Scientist: The target is a regulator of ribonuclease activity B domain-containing protein from Actibacterium mucosum: MTATSKIDPRLVDENRAFLSEFAGKGVDISAIEQMRFLCDFSTHSNAEAFVKEAGELATKAGVSPISVEIDEDDCDLPFLSINTFGMSADAEKISELEAGLTAISQKFDQGRVSWEFADPANPIQQSGET

The starting nanobody, numbered sequentially, is: QVQLVESGGGLVQAGGSLRLSCAASGFRSYLDDDGWYRQAPGKEREFVAAILGLNGYTYYADSVKGRFTISRDNAKNTVYLQMNSLKPEDTAVYYCAVGNGVRFKDPGYVKYWGQGTQVTVSS

Structure prediction before any mutation:
């Protein structure tokens, strides 16, 4: 057993490929300090249960500081982001958080977790519905 | 209720160009990202292109890189797909889609689909 048996190596490879593609477009991967993990939920109760466990996961993974933003789409369904500040865009760390958050979401809901990063010139903002 | 309306499809000869538009109505979260899928007869829907809402970065299926360009006009709440150097293999129904982040390439992460617009590329 190794650390890779806890994280699907295909997930790590996919995330590395995304980072490489963005680097090929001129993104300075080493300058990225803000990651965003995105989750959808079918009820507010499920989103609240998720937030508690997600905060514990982020703390154990040494990701700090974070903020959690919860909003609703036009169908009144909750979605949230976990915004990390000072987290490097590293494929293995991204995959660790993505897989961990997915496992938490699967306990309560759909298990649909995704990620993106903020351009350092346009940092992640708090809610601003348009 | 978010509604996505595609336009700009049609018949074009190989080597030609088309520009697809997708107008969104209703409220959607600023956390959402936009993209395009397509489905040729007898095939599964396949990812074409996505644009991330927060940073504007784009990514594409290998089959369309260098030929297709996705863009967004936030003031008009409209997403575009500029399709150049079209080939008969690009013939498909093109769907506007809303999803999240890099996982947009997985159709299970698409939250909303448009009704589709037909693109036909003749030889």
């Amino acid at each position: 057993m190794t650390a890779t048996s806890k994280i699907d190596p295909r997930l790590v490879d996919e995330n590395r490929a995304f980072l490489s593609e963005f680097a090929g477009k001129g993104v300075d991967i080493s300058a990225i300090e803000q990651m965003r993990f995105l989750c959808d939920f079918s009820t507010h109760s499920n989103a609240e249960a998720f937030v508690k466990e997600a905060g514990e996961l982020a703390t154990k993974a040494g990701v700090s500081p974070i903020s959690v933003e919860i909003d609703e789409d036009d169908c009144d369904l909750p979605f949230l982001s976990i915004n990390t500040f000072g987290m490097s865009a590293d494929a293995e760390k991204i995959s660790e958080l993505e897989a961990g958050l997915t496992a938490i979401s699967q306990k309560f809901d759909q298990g649909r977790v995704s990620w993106e990063f903020a351009d350092p010139a346009n940092p992640i903002q708090q809610s601003g519905e348009t | 209720q978010v509604q996505l309306v595609e336009s700009g499809g049609g018949l074009v000869q190989a080597g030609g160009s088309l520009r697809l538009s997708c107008a969104a109505s209703g409220f959607r979260s600023y956390l959402d990202d936009d993209g395009w899928y397509r489905q040729a007869p007898g095939k599964e829907r396949e990812f074409v292109a996505a644009i991330l809402g927060l940073n504007g970065y784009t990514y594409y299926a290998d089959s369309v890189k260098g030929r297709f360009t996705i863009s967004r006009d936030n003031a008009k709440n409209t997403v575009y797909l500029q399709m150049n150097s079209l080939k008969p293999e690009d013939t498909a129904v093109y769907y506007c889609a809303v999803g999240n982040g890099v996982r947009f390439k997985d159709p299970g992460y698409v939250k909303y689909w448009g009704q589709g617009t037909q693109v036909t590329v003749s030889s």

Colleague: All structures and outcomes here are computed, so real binding may differ.

Scientist: What does the first round, arginine 103 to glycine, do?

Colleague: Predicted binding is far weaker. In the binder's CDR3 loop, Arg103 forms salt bridges with target Glu14 and Glu98 and hydrogen-bonds to Asn15 and Ser114. Glycine has no side chain to reach that acidic site, and the model finds no reliable placement for the binder.

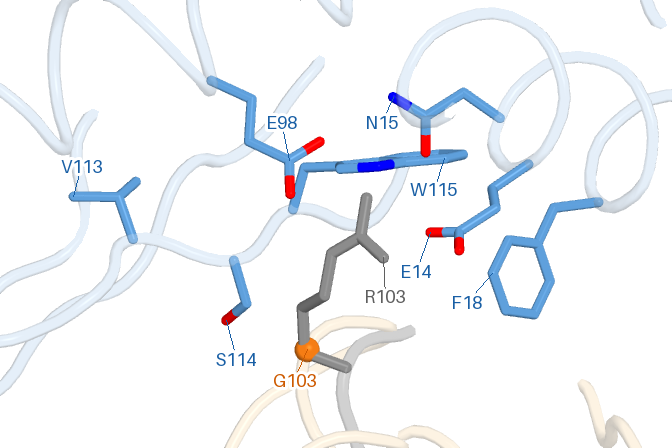
Arginine 103 to glycine near target Glu14, Asn15 and Glu98, with the old side chain gray, the new orange and target residues blue. The close-ups each come from a single predicted structure, whose polar contacts are dashed; the discussion ignores those that don't recur across predictions.

Scientist: And leucine 52 to arginine, in CDR2?

Colleague: It scores far below the incumbent, with no dependable pose. Leu52 only grazes target Phe22 and Glu116, so lost contacts explain little. Perhaps a long, charged side chain cannot fit there.

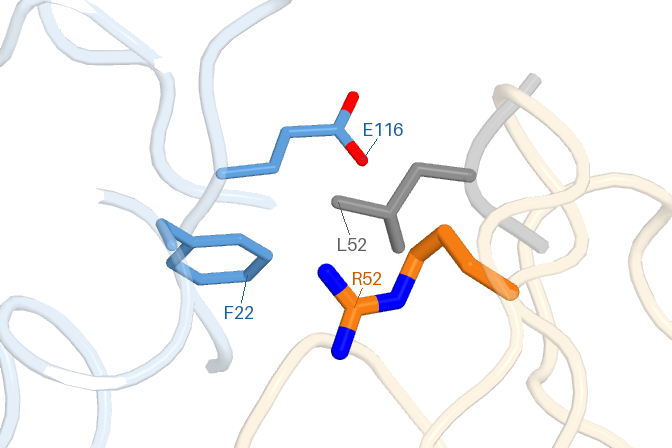
Leucine 52 to arginine, with target Phe22 and Glu116.

Scientist: What about tyrosine 30 to serine, aspartate 32 to lysine and threonine 58 to tryptophan?

Colleague: Predicted affinity is higher, and this becomes the incumbent. The contacts don't show why. In CDR1, Ser30 gives up a hydrogen bond to target Glu69 and Lys32 has no steady partner, while CDR2's Trp58 trades a backbone hydrogen bond to target Lys25 for a faint touch. Added positive charge may suit this acidic target, but no edit is isolated.

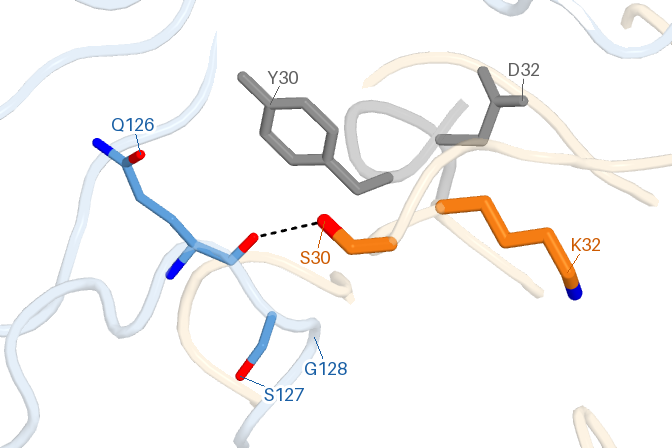
Tyrosine 30 to serine and aspartate 32 to lysine, with the old binder overlaid on the new pose, and target Gln126, Ser127 and Gly128.

Scientist: Glycine 26 to tyrosine, phenylalanine 27 to leucine and arginine 103 to proline?

Colleague: That set is inferior by the score. The pose shifts, with Tyr26 resting on target Asp74 and Leu27 just brushing it. Pro103 lies against target Trp115 but loses arginine's salt bridges, the likeliest cost.

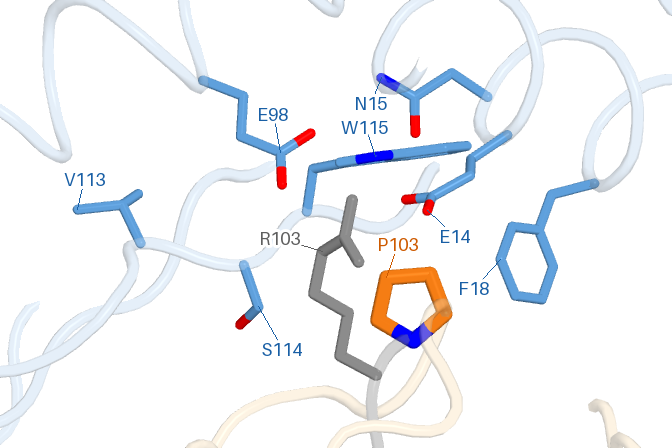
Arginine 103 to proline, with target Glu14, Glu98 and Trp115.

Scientist: How do arginine 28 to lysine, asparagine 55 to phenylalanine and valine 98 to alanine fare?

Colleague: The binder is less likely to bind, by the model. Arg28's backbone hydrogen bonds to target Asp71 and Asp73 disappear. Phe55 cannot make asparagine's hydrogen bond to the target's Phe117 backbone and leans on Asn122 and Pro123 instead. Binder position 98 has no steady contact either way. The blame cannot be divided.

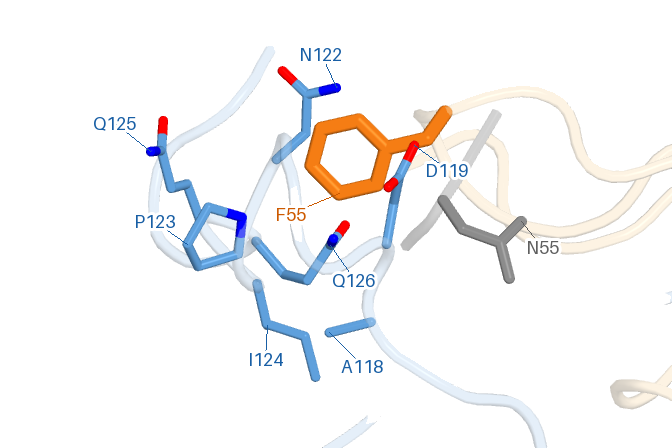
Asparagine 55 to phenylalanine, with target Asp119, Asn122 and Pro123.

Scientist: Leucine 31 to phenylalanine, asparagine 55 to leucine and valine 98 to lysine?

Colleague: Predicted affinity is about the same, so the incumbent stays. In a shifted pose, Phe31 swaps a backbone hydrogen bond to target Arg36 for packing on Asp73, and the binder's Lys98 finds no partner. Leu55 keeps contact with target Asp119 but loses the Phe117 bond, suggesting that bond is dispensable when other contacts form, such as binder Lys65's salt bridge to target Glu21.

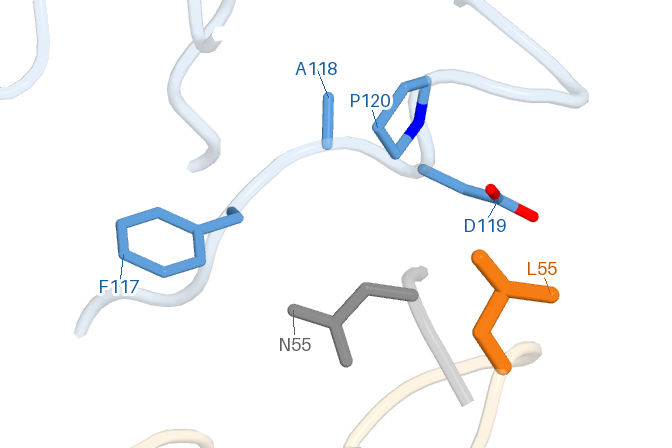
Asparagine 55 to leucine, with target Phe117 and Asp119.

Scientist: Serine 29 to isoleucine alone?

Colleague: It scores level with the incumbent. Ser29 only skims target Asp71 and Asp73, and isoleucine makes no lasting contact, so little seems at stake.

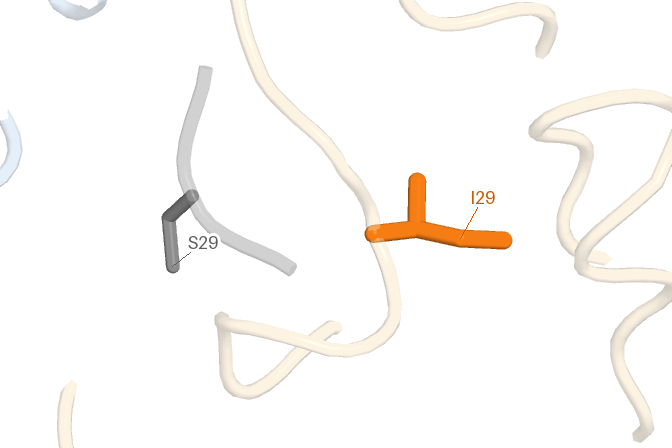
Serine 29 to isoleucine, with the old binder overlaid on the new pose and no target residue near enough to draw.

Scientist: And glycine 26 to alanine?

Colleague: Predicted binding is essentially unchanged, and the edit is not kept. Gly26 lightly touches target Asp73 and Cys75, and the added methyl group finds nothing to hold.

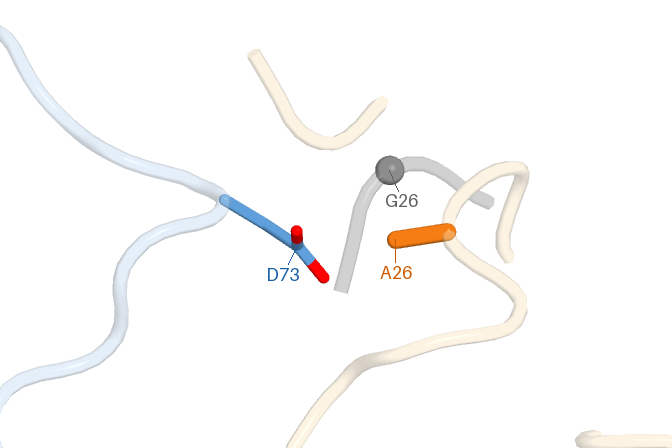
Glycine 26 to alanine, with target Asp73.

Scientist: What happens with glycine 108 to proline, in CDR3?

Colleague: This is superior by the score and is carried forward. Proline keeps the backbone hydrogen bond to target Arg112 and adds packing against it, and its ring may also stiffen the loop. Elsewhere, binder Tyr59 and Lys105 settle on target Phe18, and binder Lys65 pairs with Glu21.

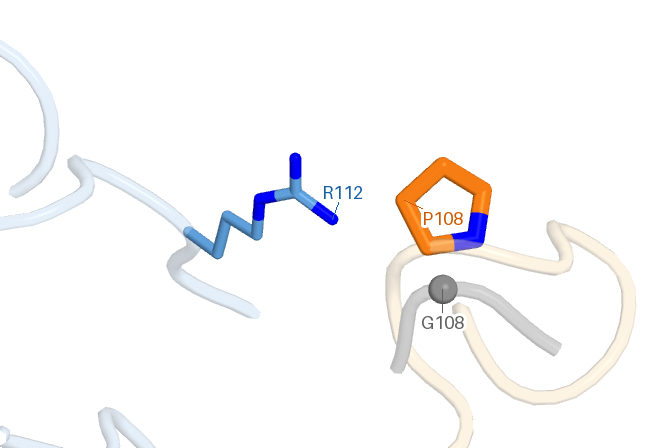
Glycine 108 to proline, with target Arg112.

Scientist: Tyrosine 59 to valine, valine 102 to aspartate and arginine 103 to lysine?

Colleague: Predicted affinity is much lower, and no convincing pose emerges. Tyr59 covers target Phe18 and Glu21, and Val102 nestles among target Phe18, Phe22 and Trp115. Burying a charge among those rings is probably costly, though shrinking Tyr59 or altering Arg103 could contribute.

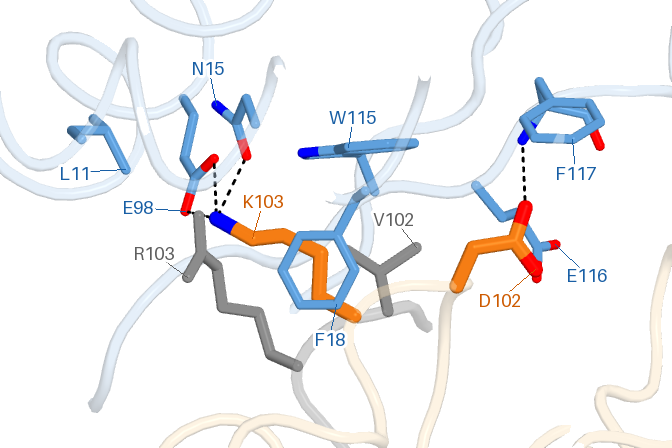
Arginine 103 to lysine and valine 102 to aspartate, with target Asn15, Phe18, Glu98 and Trp115.

Scientist: Arginine 103 to valine by itself?

Colleague: The model makes it far less likely to bind. Valine hardly reaches target Arg112 and Ser114, the salt bridges vanish, and neighboring Val102 loses its hold on target Phe22 and Ser114. A long, positive side chain here seems to anchor the surrounding loop too.

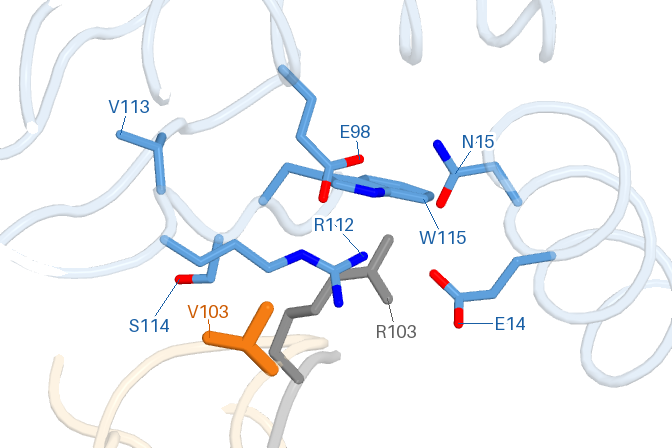
Arginine 103 to valine, with target Glu14, Glu98, Arg112 and Ser114.

Scientist: Aspartate 33 to serine, in CDR1?

Colleague: Predicted binding is stronger, giving a new incumbent. Asp33 sits near target Glu116, negative against negative. Serine makes no steady contact, so relief of repulsion is the likely benefit. Binder Ser29 also gains a hydrogen bond to target Asp71 and packs on Phe79, although binder Leu54 loses its packing.

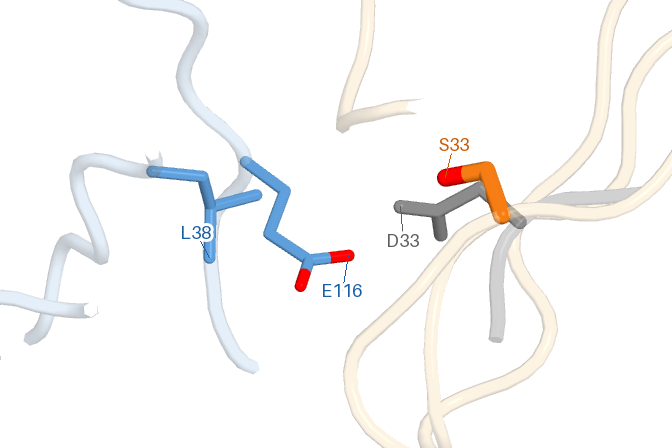
Aspartate 33 to serine, with target Leu38 and Glu116.

Scientist: Phenylalanine 27 to tyrosine, leucine 52 to arginine and valine 102 to proline?

Colleague: Together they score far below the incumbent, without a trustworthy pose. Phe27's contacts with target Asp73 and Asp74 are at stake, and proline lacks the amide hydrogen that Val102 may use in pairing with the target's Trp115 backbone. But Arg52 alone already disrupts the predicted complex, so it could account for everything.

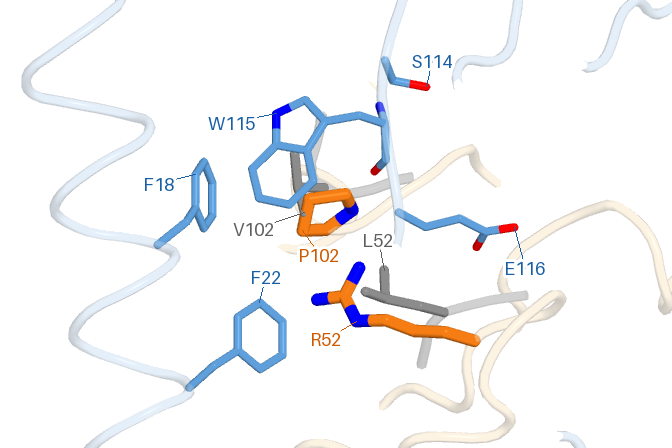
Valine 102 to proline and leucine 52 to arginine, with target Phe22, Trp115 and Glu116.

Scientist: Lysine 32 to arginine, arginine 103 to lysine and tyrosine 109 to glutamate?

Colleague: Predicted affinity is lower. Arg32 preserves the salt bridge to target Asp40 and the packing on Phe79 that Lys32 now has. Lys103 retains both glutamate partners but brings its charge near target Arg112. In CDR3, Glu109 keeps only Arg112 of the target stretch that tyrosine covers, losing Val113 and Ser114. Either of those last two edits could be responsible.

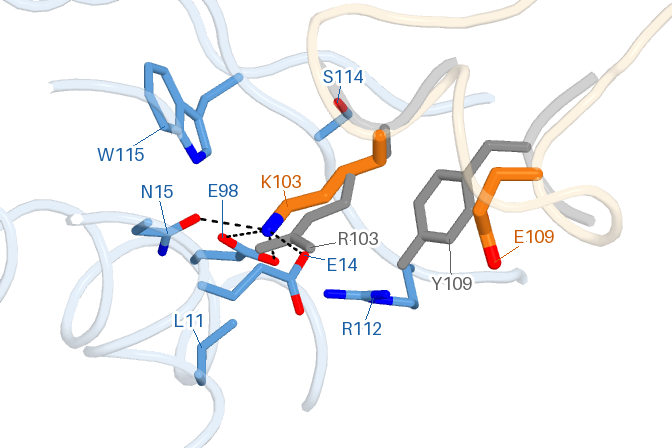
Arginine 103 to lysine and tyrosine 109 to glutamate, with target Glu14, Glu98, Arg112 and Ser114.

Scientist: Tryptophan 58 to aspartate?

Colleague: The two are about equal by the score, so tryptophan stays. Packing on target Lys25 gives way to a salt bridge with it. Lysine offers both a greasy stem and a charged tip, which may be why either partner serves.

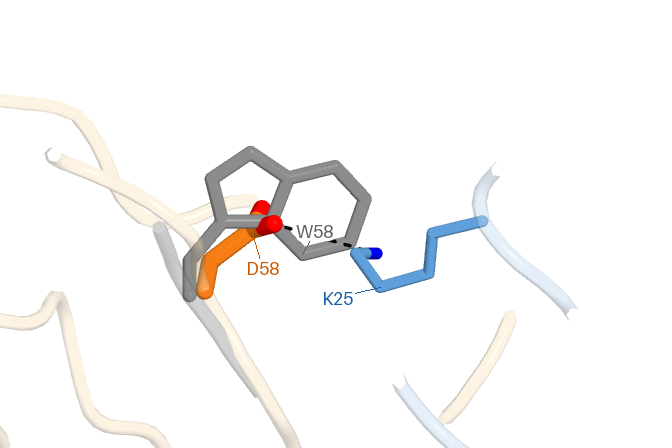
Tryptophan 58 to aspartate, with target Lys25.

Scientist: Tyrosine 57 to glycine, valine 102 to alanine and tyrosine 112 to lysine?

Colleague: Predicted binding is much weaker. Gly57 abandons CDR2's packing on target Val27, Phe117 and Asp119, along with a hydrogen bond to Asp119, and only brushes Phe22. Ala102 keeps its backbone bonds but no longer reaches Phe22. The binder's Lys112 lies on target Cys75, dropping tyrosine's hydrogen bond to Asp73. Uncovering Phe22 from two sides may matter, but these losses come together.

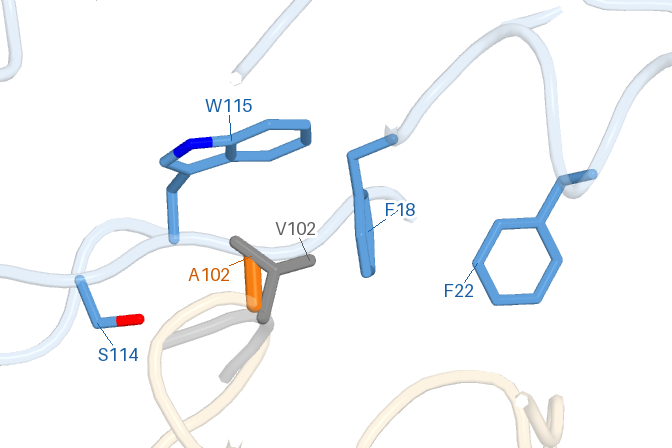
Valine 102 to alanine, with target Phe18, Phe22 and Trp115.

Scientist: Phenylalanine 27 to tyrosine, proline 108 to isoleucine and tyrosine 109 to aspartate?

Colleague: This scores below the incumbent. Tyr27 loses the backbone bonds to target Asp74, and Ile108 leaves target Arg112. Asp109 forms a salt bridge with that arginine but surrenders tyrosine's broad packing. The new charge pair apparently cannot repay the combined losses.

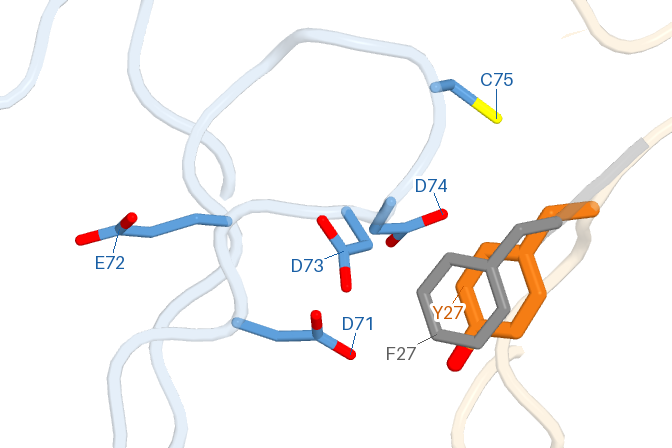
Phenylalanine 27 to tyrosine, with target Asp73 and Asp74.

Scientist: Which design comes out best?

Colleague: The one carrying tyrosine 30 to serine, aspartate 32 to lysine, aspartate 33 to serine, threonine 58 to tryptophan and glycine 108 to proline. It scores far above the start, with a confidently predicted interface: QVQLVESGGGLVQAGGSLRLSCAASGFRSSLKSDGWYRQAPGKEREFVAAILGLNGYWYYADSVKGRFTISRDNAKNTVYLQMNSLKPEDTAVYYCAVGNGVRFKDPPYVKYWGQGTQVTVSS

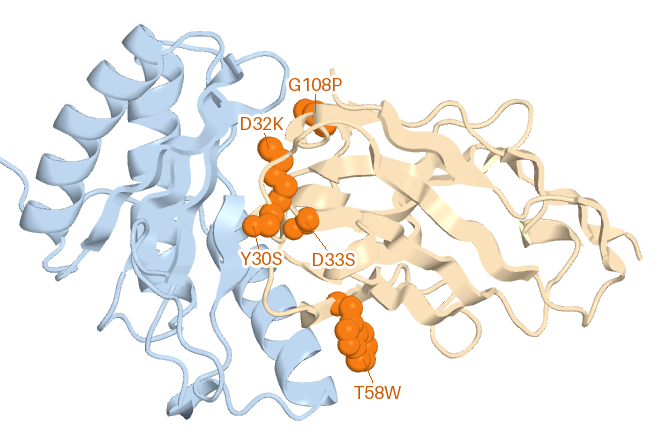
The final complex, with the target pale blue, the binder pale orange and side chains that differ from the start as orange spheres.

Scientist: So what does this target want from a binder?

Colleague: The predictions favor a CDR3 with arginine at 103 to reach target Glu14 and Glu98, and proline at 108 against target Arg112. Both have support from single edits. Grouped edits suggest keeping a compact hydrophobic residue at 102 among target Phe18, Phe22 and Trp115, with tyrosines at 57, 59 and 109 for broad packing.

In CDR1, the favored design has a neutral residue at 33 near target Glu116 and a positive one at 32 facing target Asp40. Binder positions 26, 29 and 58 tolerate the single edits tried. The predictions argue against short, uncharged residues at 103, arginine at 52 and aspartate at 33, and more tentatively against charge at 102 or an acid at 109.